The target is a bacterial DUF6892 domain-containing protein.

Its sequence: MGLLDFFKKKDLGIVEFENFNFKLAIIQELMYNQEKLKPKFNALEFCEEQGLDFEEYGERYAYQVPPEIKTWFEQVEIPKDMARHVKSLYFDGGNEVYLEASPIWDGEDDLFDITEISESELSQFPNLKTIDGTVLLMTDDVKQFLKSKGLRFLIEK

The starting binder: MSKKKRLNLIYLDWLEKNLIKAYRRQLRRRAAARKKGKKPTKKEKKSAKRSRRYFLKNLARFRKEKAELRR

A model of the two together, with the target as the first chain:
Amino acid sequence: MGLLDFFKKKDLGIVEFENFNFKLAIIQELMYNQEKLKPKFNALEFCEEQGLDFEEYGERYAYQVPPEIKTWFEQVEIPKDMARHVKSLYFDGGNEVYLEASPIWDGEDDLFDITEISESELSQFPNLKTIDGTVLLMTDDVKQFLKSKGLRFLIEK
Amino acid sequence: MSKKKRLNLIYLDWLEKNLIKAYRRQLRRRAAARKKGKKPTKKEKKSAKRSRRYFLKNLARFRKEKAELRR
């Protein structure tokens, strides 16, 4: 094996997303689970830095991702070579990304359900093979799409 | 930093971590129930709203108190 075979060309681009909730699932894995994607977002620190009253801000936007927080997550850049580390997505209503994206989310609506993933989006995660968790935060159409692309669902029933 | 301030910061950190852990458990349970097709009752909606307000109020309080101690 030559030394050149060892140094494979890196992907230098940025992952492009079309679905915000799919991006949040990827961010959960890279930012909160693996701690590779930095800086780690904390909604309370963000509000302090922005001069927002966290309690008032959270109550005002109780059933959505607050605008300034949504912009922050939309602006997160994920290098394509970092995307190779995503091998599984773990869905749980208590995932950190949901608490940070909507600080007073109560778990009783479909705010974070993934309703669409394009083939283009999914192709950027070549090592993503499994979906696991305690709950599937996605529509049946998205589940069927992912299965059609060969992903295994480890969560039962 | 004084010993008293350090012990107070440790205690506030503990309170915050446990508050977050408990609320994340509630989120997990409610999301699971919804995906099973259960609609929350009016009583359950009221309880969830009460829990959310308690969580938000105390999380903000603990972090404000920690910030004051670090000055």
């Amino acid at each position: 094996m030559g030394l050149l075979d060892f140094f494979k060309k890196k992907d230098l681009g940025i992952v492009e997303f079309e679905n915000f909730n799919f991006k949040l699932a990827i961010i959960q894995e890279l930012m909160y689970n693996q701690e590779k994607l930095k800086p780690k977002f904390n909604a309370l620190e963000f509000c302090e830095e922005q001069g927002l009253d966290f309690e008032e801000y959270g109550e005002r936007y109780a059933y959505q991702v607050p605008p300034e927080i949504k912009t922050w997550f939309e602006q997160v850049e994920i290098p394509k070579d970092m995307a190779r580390h995503v091998k599984s997505l773990y869905f749980d209503g208590g995932n950190e990304v949901y608490l940070e994206a909507s600080p007073i989310w109560d778990g009783e609506d479909d705010l974070f359900d993934i309703t669409e993933i394009s083939e283009s989006e999914l192709s950027q995660f070549p090592n993503l093979k499994t979906i696991d968790g305690t709950v599937l935060l996605m529509t049946d159409d998205v589940k069927q799409f992912l299965k059609s692309k060969g992903l295994r669902f480890l969560i039962e029933k | 930093m004084s010993k008293k301030k350090r012990l107070n910061l440790i205690y506030l950190d503990w309170l915050e971590k446990n508050l977050i852990k408990a609320y994340r458990r509630q989120l997990r349970r409610r999301a699971a129930a919804r995906k099973k097709g259960k609609k929350p009752t009016k009583k359950e909606k009221k309880s969830a709203k009460r829990s959310r307000r308690y969580f938000l109020k105390n999380l903000a309080r603990f972090r404000k108190e920690k910030a004051e101690l670090r000055r």

Every structure and every effect on binding described here is predicted by computation, not measured in a laboratory.

We begin with the binder replacement R30G, which is predicted to impair binding. From the binder's first helix, R30 hydrogen-bonds to the backbone of target D106, lies against G107 and E108, and forms a salt bridge with E108. The variant cannot be placed reliably on the target. Glycine has no side chain to do these jobs, and it may also loosen the helix.

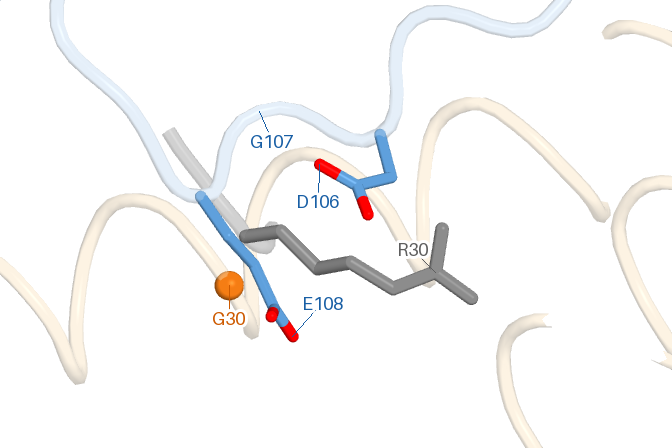
R30G beside target D106, G107 and E108, with the old side chain in gray, the new residue in orange and the target's residues in blue. The close-ups each come from a single predicted structure, whose polar contacts are dashed; the description keeps to bonds found in a majority of the models.

One turn along the helix we try R34K, and computed binding goes down. R34 runs along the target's acidic E108, D109 and D110, hydrogen-bonds to the backbone of D109 and pairs with D113. Lysine keeps the charge but yields no trustworthy complex, which suggests that arginine's broad, hydrogen-bonding tip matters too.

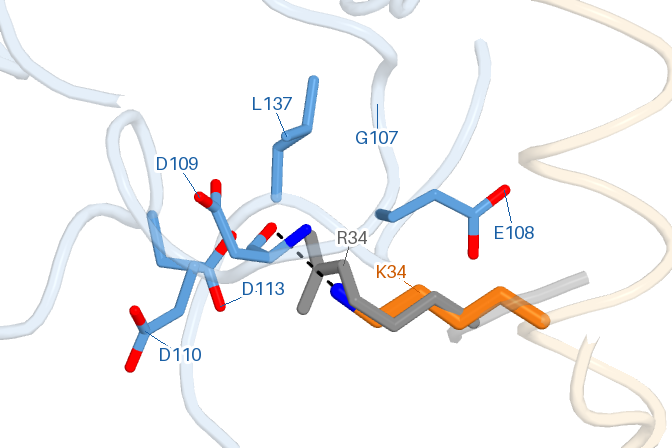
R34K with target G107, E108, D109, D110, D113 and L137.

F55M, in the second helix, is disfavored by the calculation. The ring of F55 rests on target L99. With methionine the binder's position is uncertain; perhaps a flexible chain covers that leucine less well than a rigid ring.

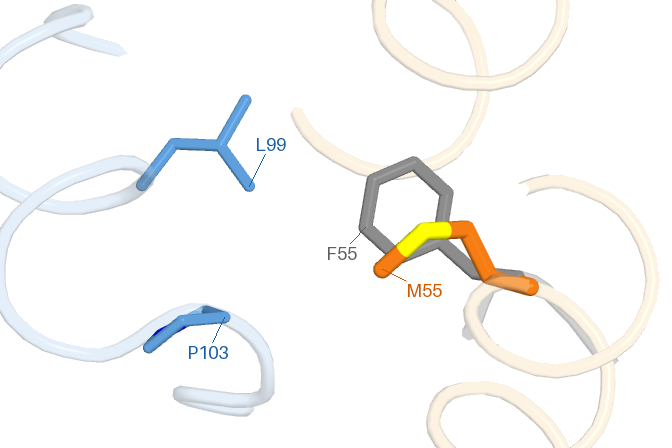
F55M, laid onto the earlier design's pose, near target L99 and P103.

With K57E, predicted affinity falls. Binder K57 sits against target E55, so this replacement would bring two negative charges together. Repulsion is a reasonable inference, though there is no dependable structure to confirm it.

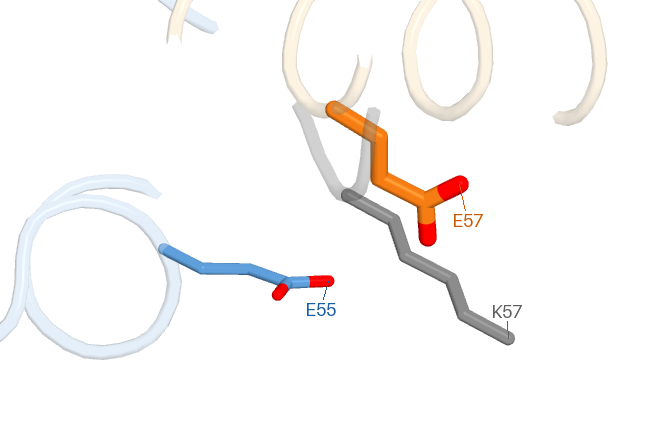
K57E next to target E55.

Next door, L56Q is predicted to diminish binding. L56 nestles among the target's F54, E55, E59 and I104, whereas the variant finds no convincing fit. A polar amide is probably a poor partner for the hydrophobic F54 and I104.

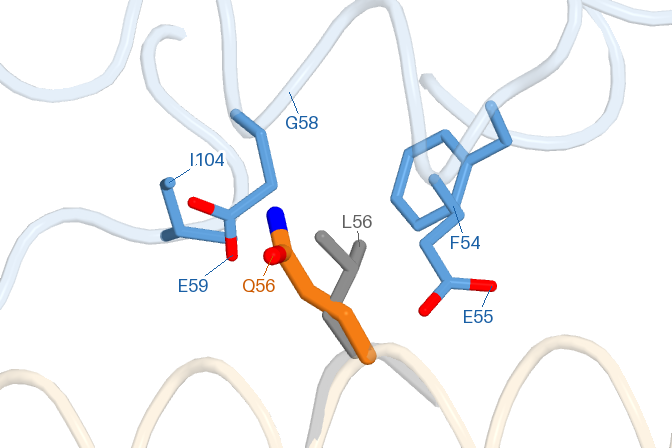
L56Q, superimposed on the earlier design's pose, with target F54, E55, G58, E59 and I104.

Back in the first helix, computed binding goes down with R28Y. R28 touches target D92 and forms a salt bridge with it. We cannot say with confidence how the variant docks, but a neutral ring cannot reproduce that charge pair.

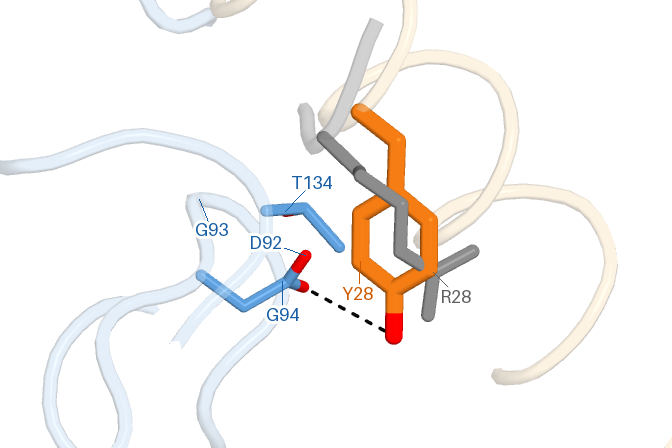
R28Y with target D92, G93, G94 and T134.

At the same position, R28Q is disfavored by the calculation, again without a reliable complex. Glutamine is slimmer than tyrosine and can still hydrogen-bond. Both lack the positive charge, which points to the salt bridge with target D92 as the likely loss.

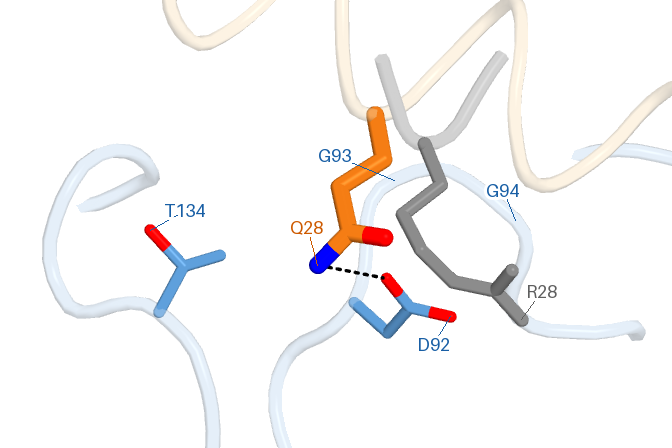
R28Q with target D92, G93, G94 and T134.

Now take Y23F: predicted affinity falls. In the first helix, Y23 lays its ring on target L99 and hydrogen-bonds to the backbone of target W105. Phenylalanine lacks only the hydroxyl, yet the binding arrangement becomes uncertain, so that hydrogen bond appears to matter.

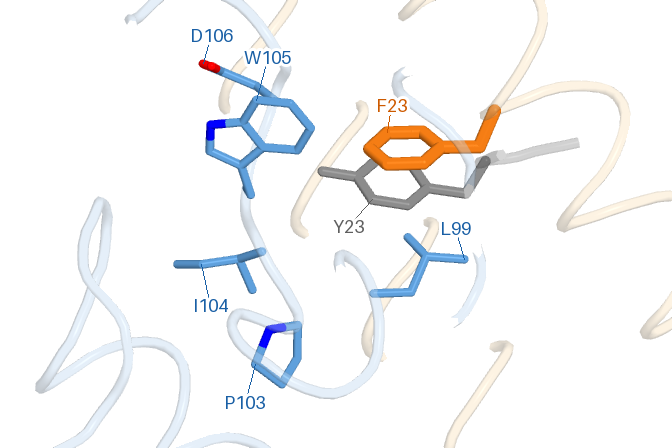
Y23F among target L99, P103, I104, W105 and D106.

The following step, Y23H, is predicted to impair binding. Histidine can hydrogen-bond, but it is shorter than tyrosine and may be unable to cover target L99 while reaching W105. That remains a guess, since the variant has no well-defined placement.

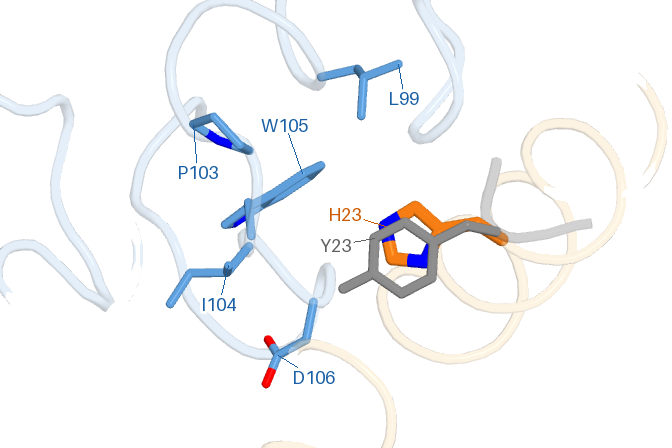
Y23H among target L99, P103, I104, W105 and D106.

For R52V, computed binding goes down. R52 extends from the second helix to hydrogen-bond with target Y63, lean on I104 and form a salt bridge with D106. No credible complex emerges with valine, which could make neither polar interaction. The starting design is still the running best.

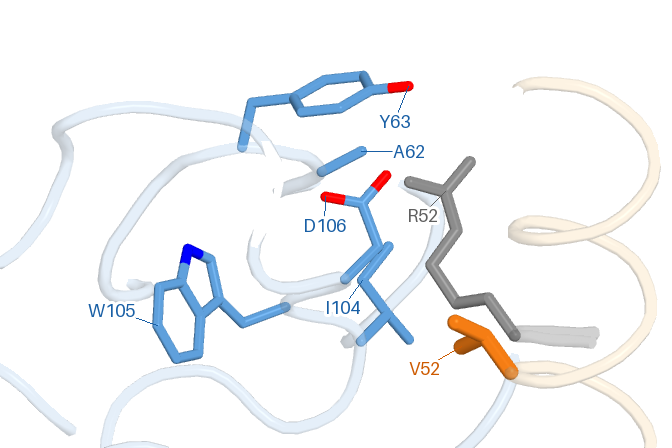
R52V with target A62, Y63, I104, W105 and D106.

With K17E, predicted affinity rises, and this variant becomes the running best. Neither lysine nor glutamate at this first-helix position keeps a consistent contact with the target, so the contacts do not explain the gain. An effect on charge balance within this very basic binder is one possibility.

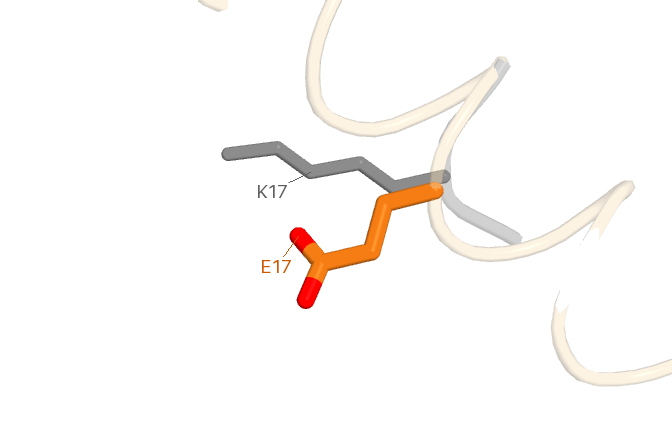
K17E, with no target residue near enough to be drawn.

On that background, Y23I is strongly disfavored by the calculation, and the binder can no longer be positioned with confidence. Isoleucine has neither the ring that meets target L99 nor the hydroxyl that reaches W105. Together with phenylalanine and histidine, it suggests that this site needs tyrosine's combination of reach and hydrogen bonding.

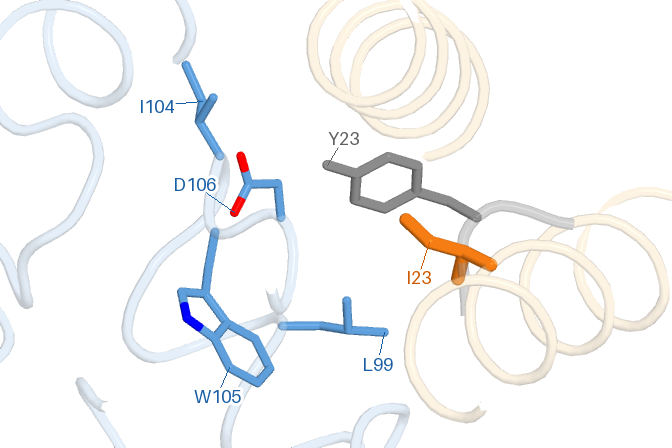
Y23I with target L99, I104, W105 and D106.

A31T is predicted to boost binding greatly, and it joins K17E in the running best. In the first helix, A31 meets the target through a hydrogen bond between its own backbone and that of G107. T31 instead fits against target G93, W105 and G107. Glycines leave room for a close approach, and the somewhat larger threonine plausibly fills space that alanine leaves empty.

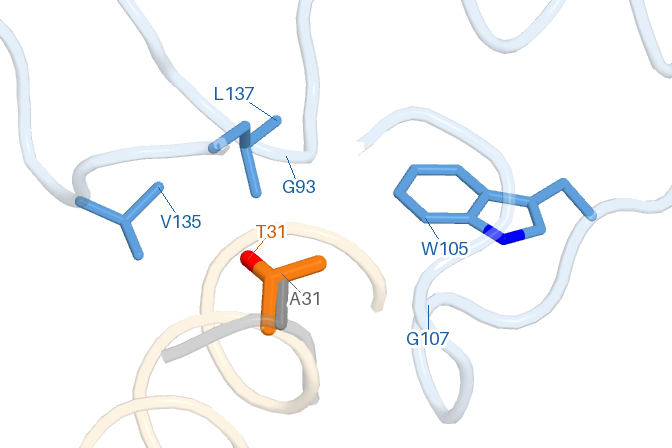
A31T with target G93, W105, G107, V135 and L137.

We return to the second helix with F55E, and computed binding goes down. The contact with target L99 disappears, and the glutamate finds no lasting partner. Elsewhere, binder R34 and R52 gain hydrogen bonds to the backbones of target G107 and P103, respectively, and binder K35 reaches target L137, while R34 leaves target D110 and binder L59 leaves target L44. As with methionine, losing the ring on L99 seems the likeliest cost.

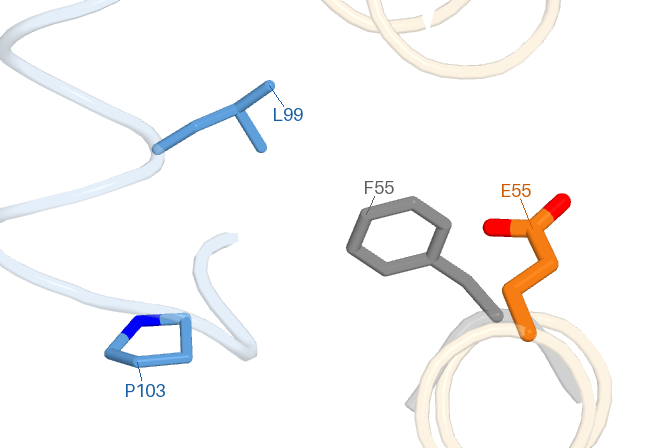
F55E near target L99 and P103.

R52I is predicted to diminish binding. In the running best, R52 lies against target Y63 and I104 and hydrogen-bonds to Y63. Isoleucine keeps I104 and touches target D106, but loses Y63; binder R34 also slips off target D110. The valine and isoleucine results both suggest that a short, branched hydrophobe cannot stand in for a long polar side chain here.

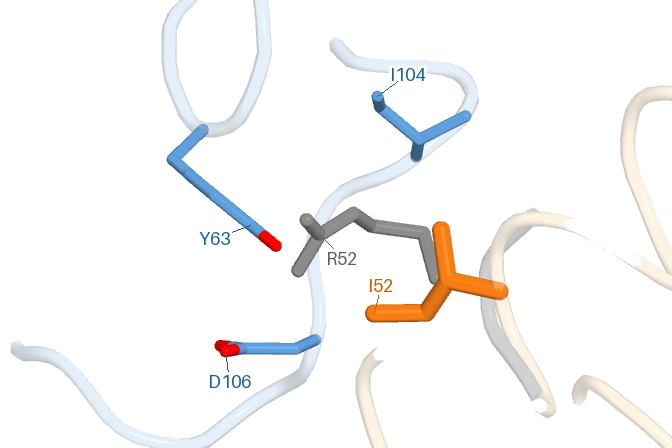
R52I with target Y63, I104 and D106.

Predicted affinity falls with R30K. Like arginine, lysine rests on target G107 and E108 and forms the salt bridge with E108. What goes missing is the hydrogen bond to the backbone of target D106. Glycine cannot supply it either, so that bond probably contributes something that charge alone does not.

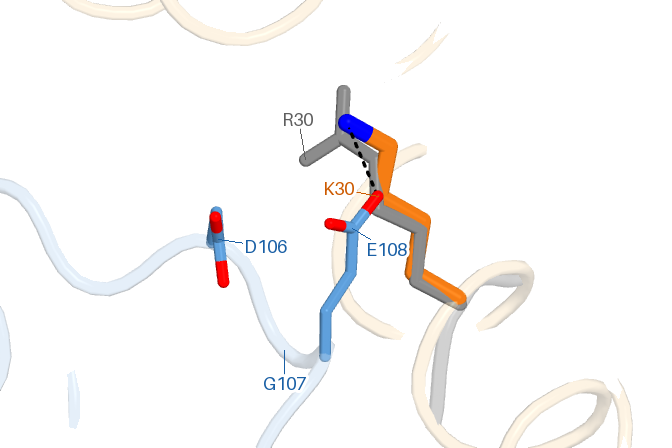
R30K beside target D106, G107 and E108.

With R28L, computed binding goes down sharply. The salt bridge to target D92 is gone, and leucine only grazes D92, T134 and V135. Binder L27 picks up target G94 and L99, but binder K35 loses its hydrogen bond to the backbone of target M138, and binder L59 parts from target L44. The feature shared with tyrosine and glutamine, and so the probable cause, is the missing positive charge opposite D92.

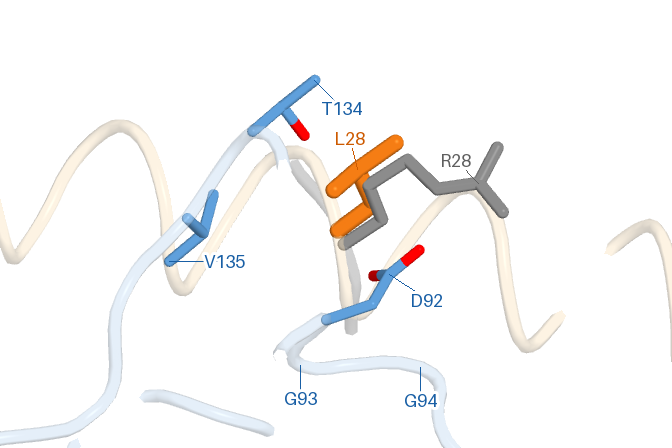
R28L with target D92, G93, G94, T134 and V135.

A60L is favored by the calculation and is carried into the running best. In the second helix, A60 only brushes target L44 and F54, while the longer leucine settles against target E55, presumably along its nonpolar carbons. Meanwhile binder L27 gains contact with target L99, and binder P40, in the loop, loses target E108. Fuller packing may account for the gain.

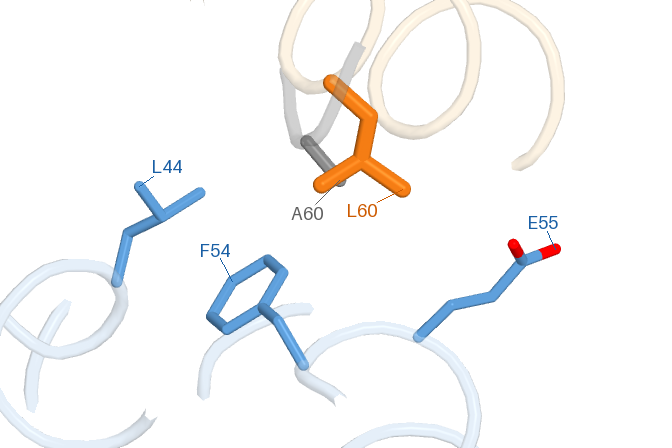
A60L with target L44, F54 and E55.

The best design overall is therefore K17E/A31T/A60L. Its predicted affinity is far above that of the starting binder, and its interface is modelled with confidence.

Its sequence: MSKKKRLNLIYLDWLEENLIKAYRRQLRRRTAARKKGKKPTKKEKKSAKRSRRYFLKNLLRFRKEKAELRR

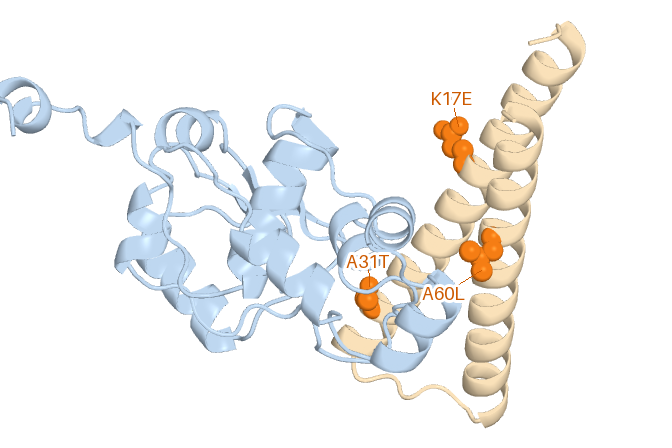
The whole final complex, with the target in pale blue, the binder in pale orange and the side chains of K17E/A31T/A60L as orange spheres.

So what does this target want from a binder? Along the first helix, the predictions favor long, positively charged side chains facing its acidic residues. Binder R24 pairs with target E96, R28 with D92, and R34 and K35 with D113, although R24 and K35 are never varied here. At positions 30 and 34, arginine is preferred over lysine, probably because it also hydrogen-bonds well to the target's loop backbone at D106 and D109.

The predictions also favor a close fit around target L99 and W105: tyrosine at binder position 23, threonine over alanine at 31, and phenylalanine at 55, with the untested L27 alongside. On the second helix, they favor arginine at 52 beside target I104, leucine at 56 against F54 and I104, and leucine at 60 against E55. Binder L59 and R63, also untested, cover target L44. Away from the contacts, glutamate is preferred to lysine at 17, for reasons that remain unclear.

What the calculations advise against is neutralizing binder position 28, shortening the arginines at 30, 34 or 52, giving up the hydroxyl at 23 or the ring at 55, making 56 polar, or placing an acid at 57 opposite target E55. Even conservative replacements at established contacts lower computed binding, while the predicted gains at the interface come from enlarging alanines that appear to have room to spare.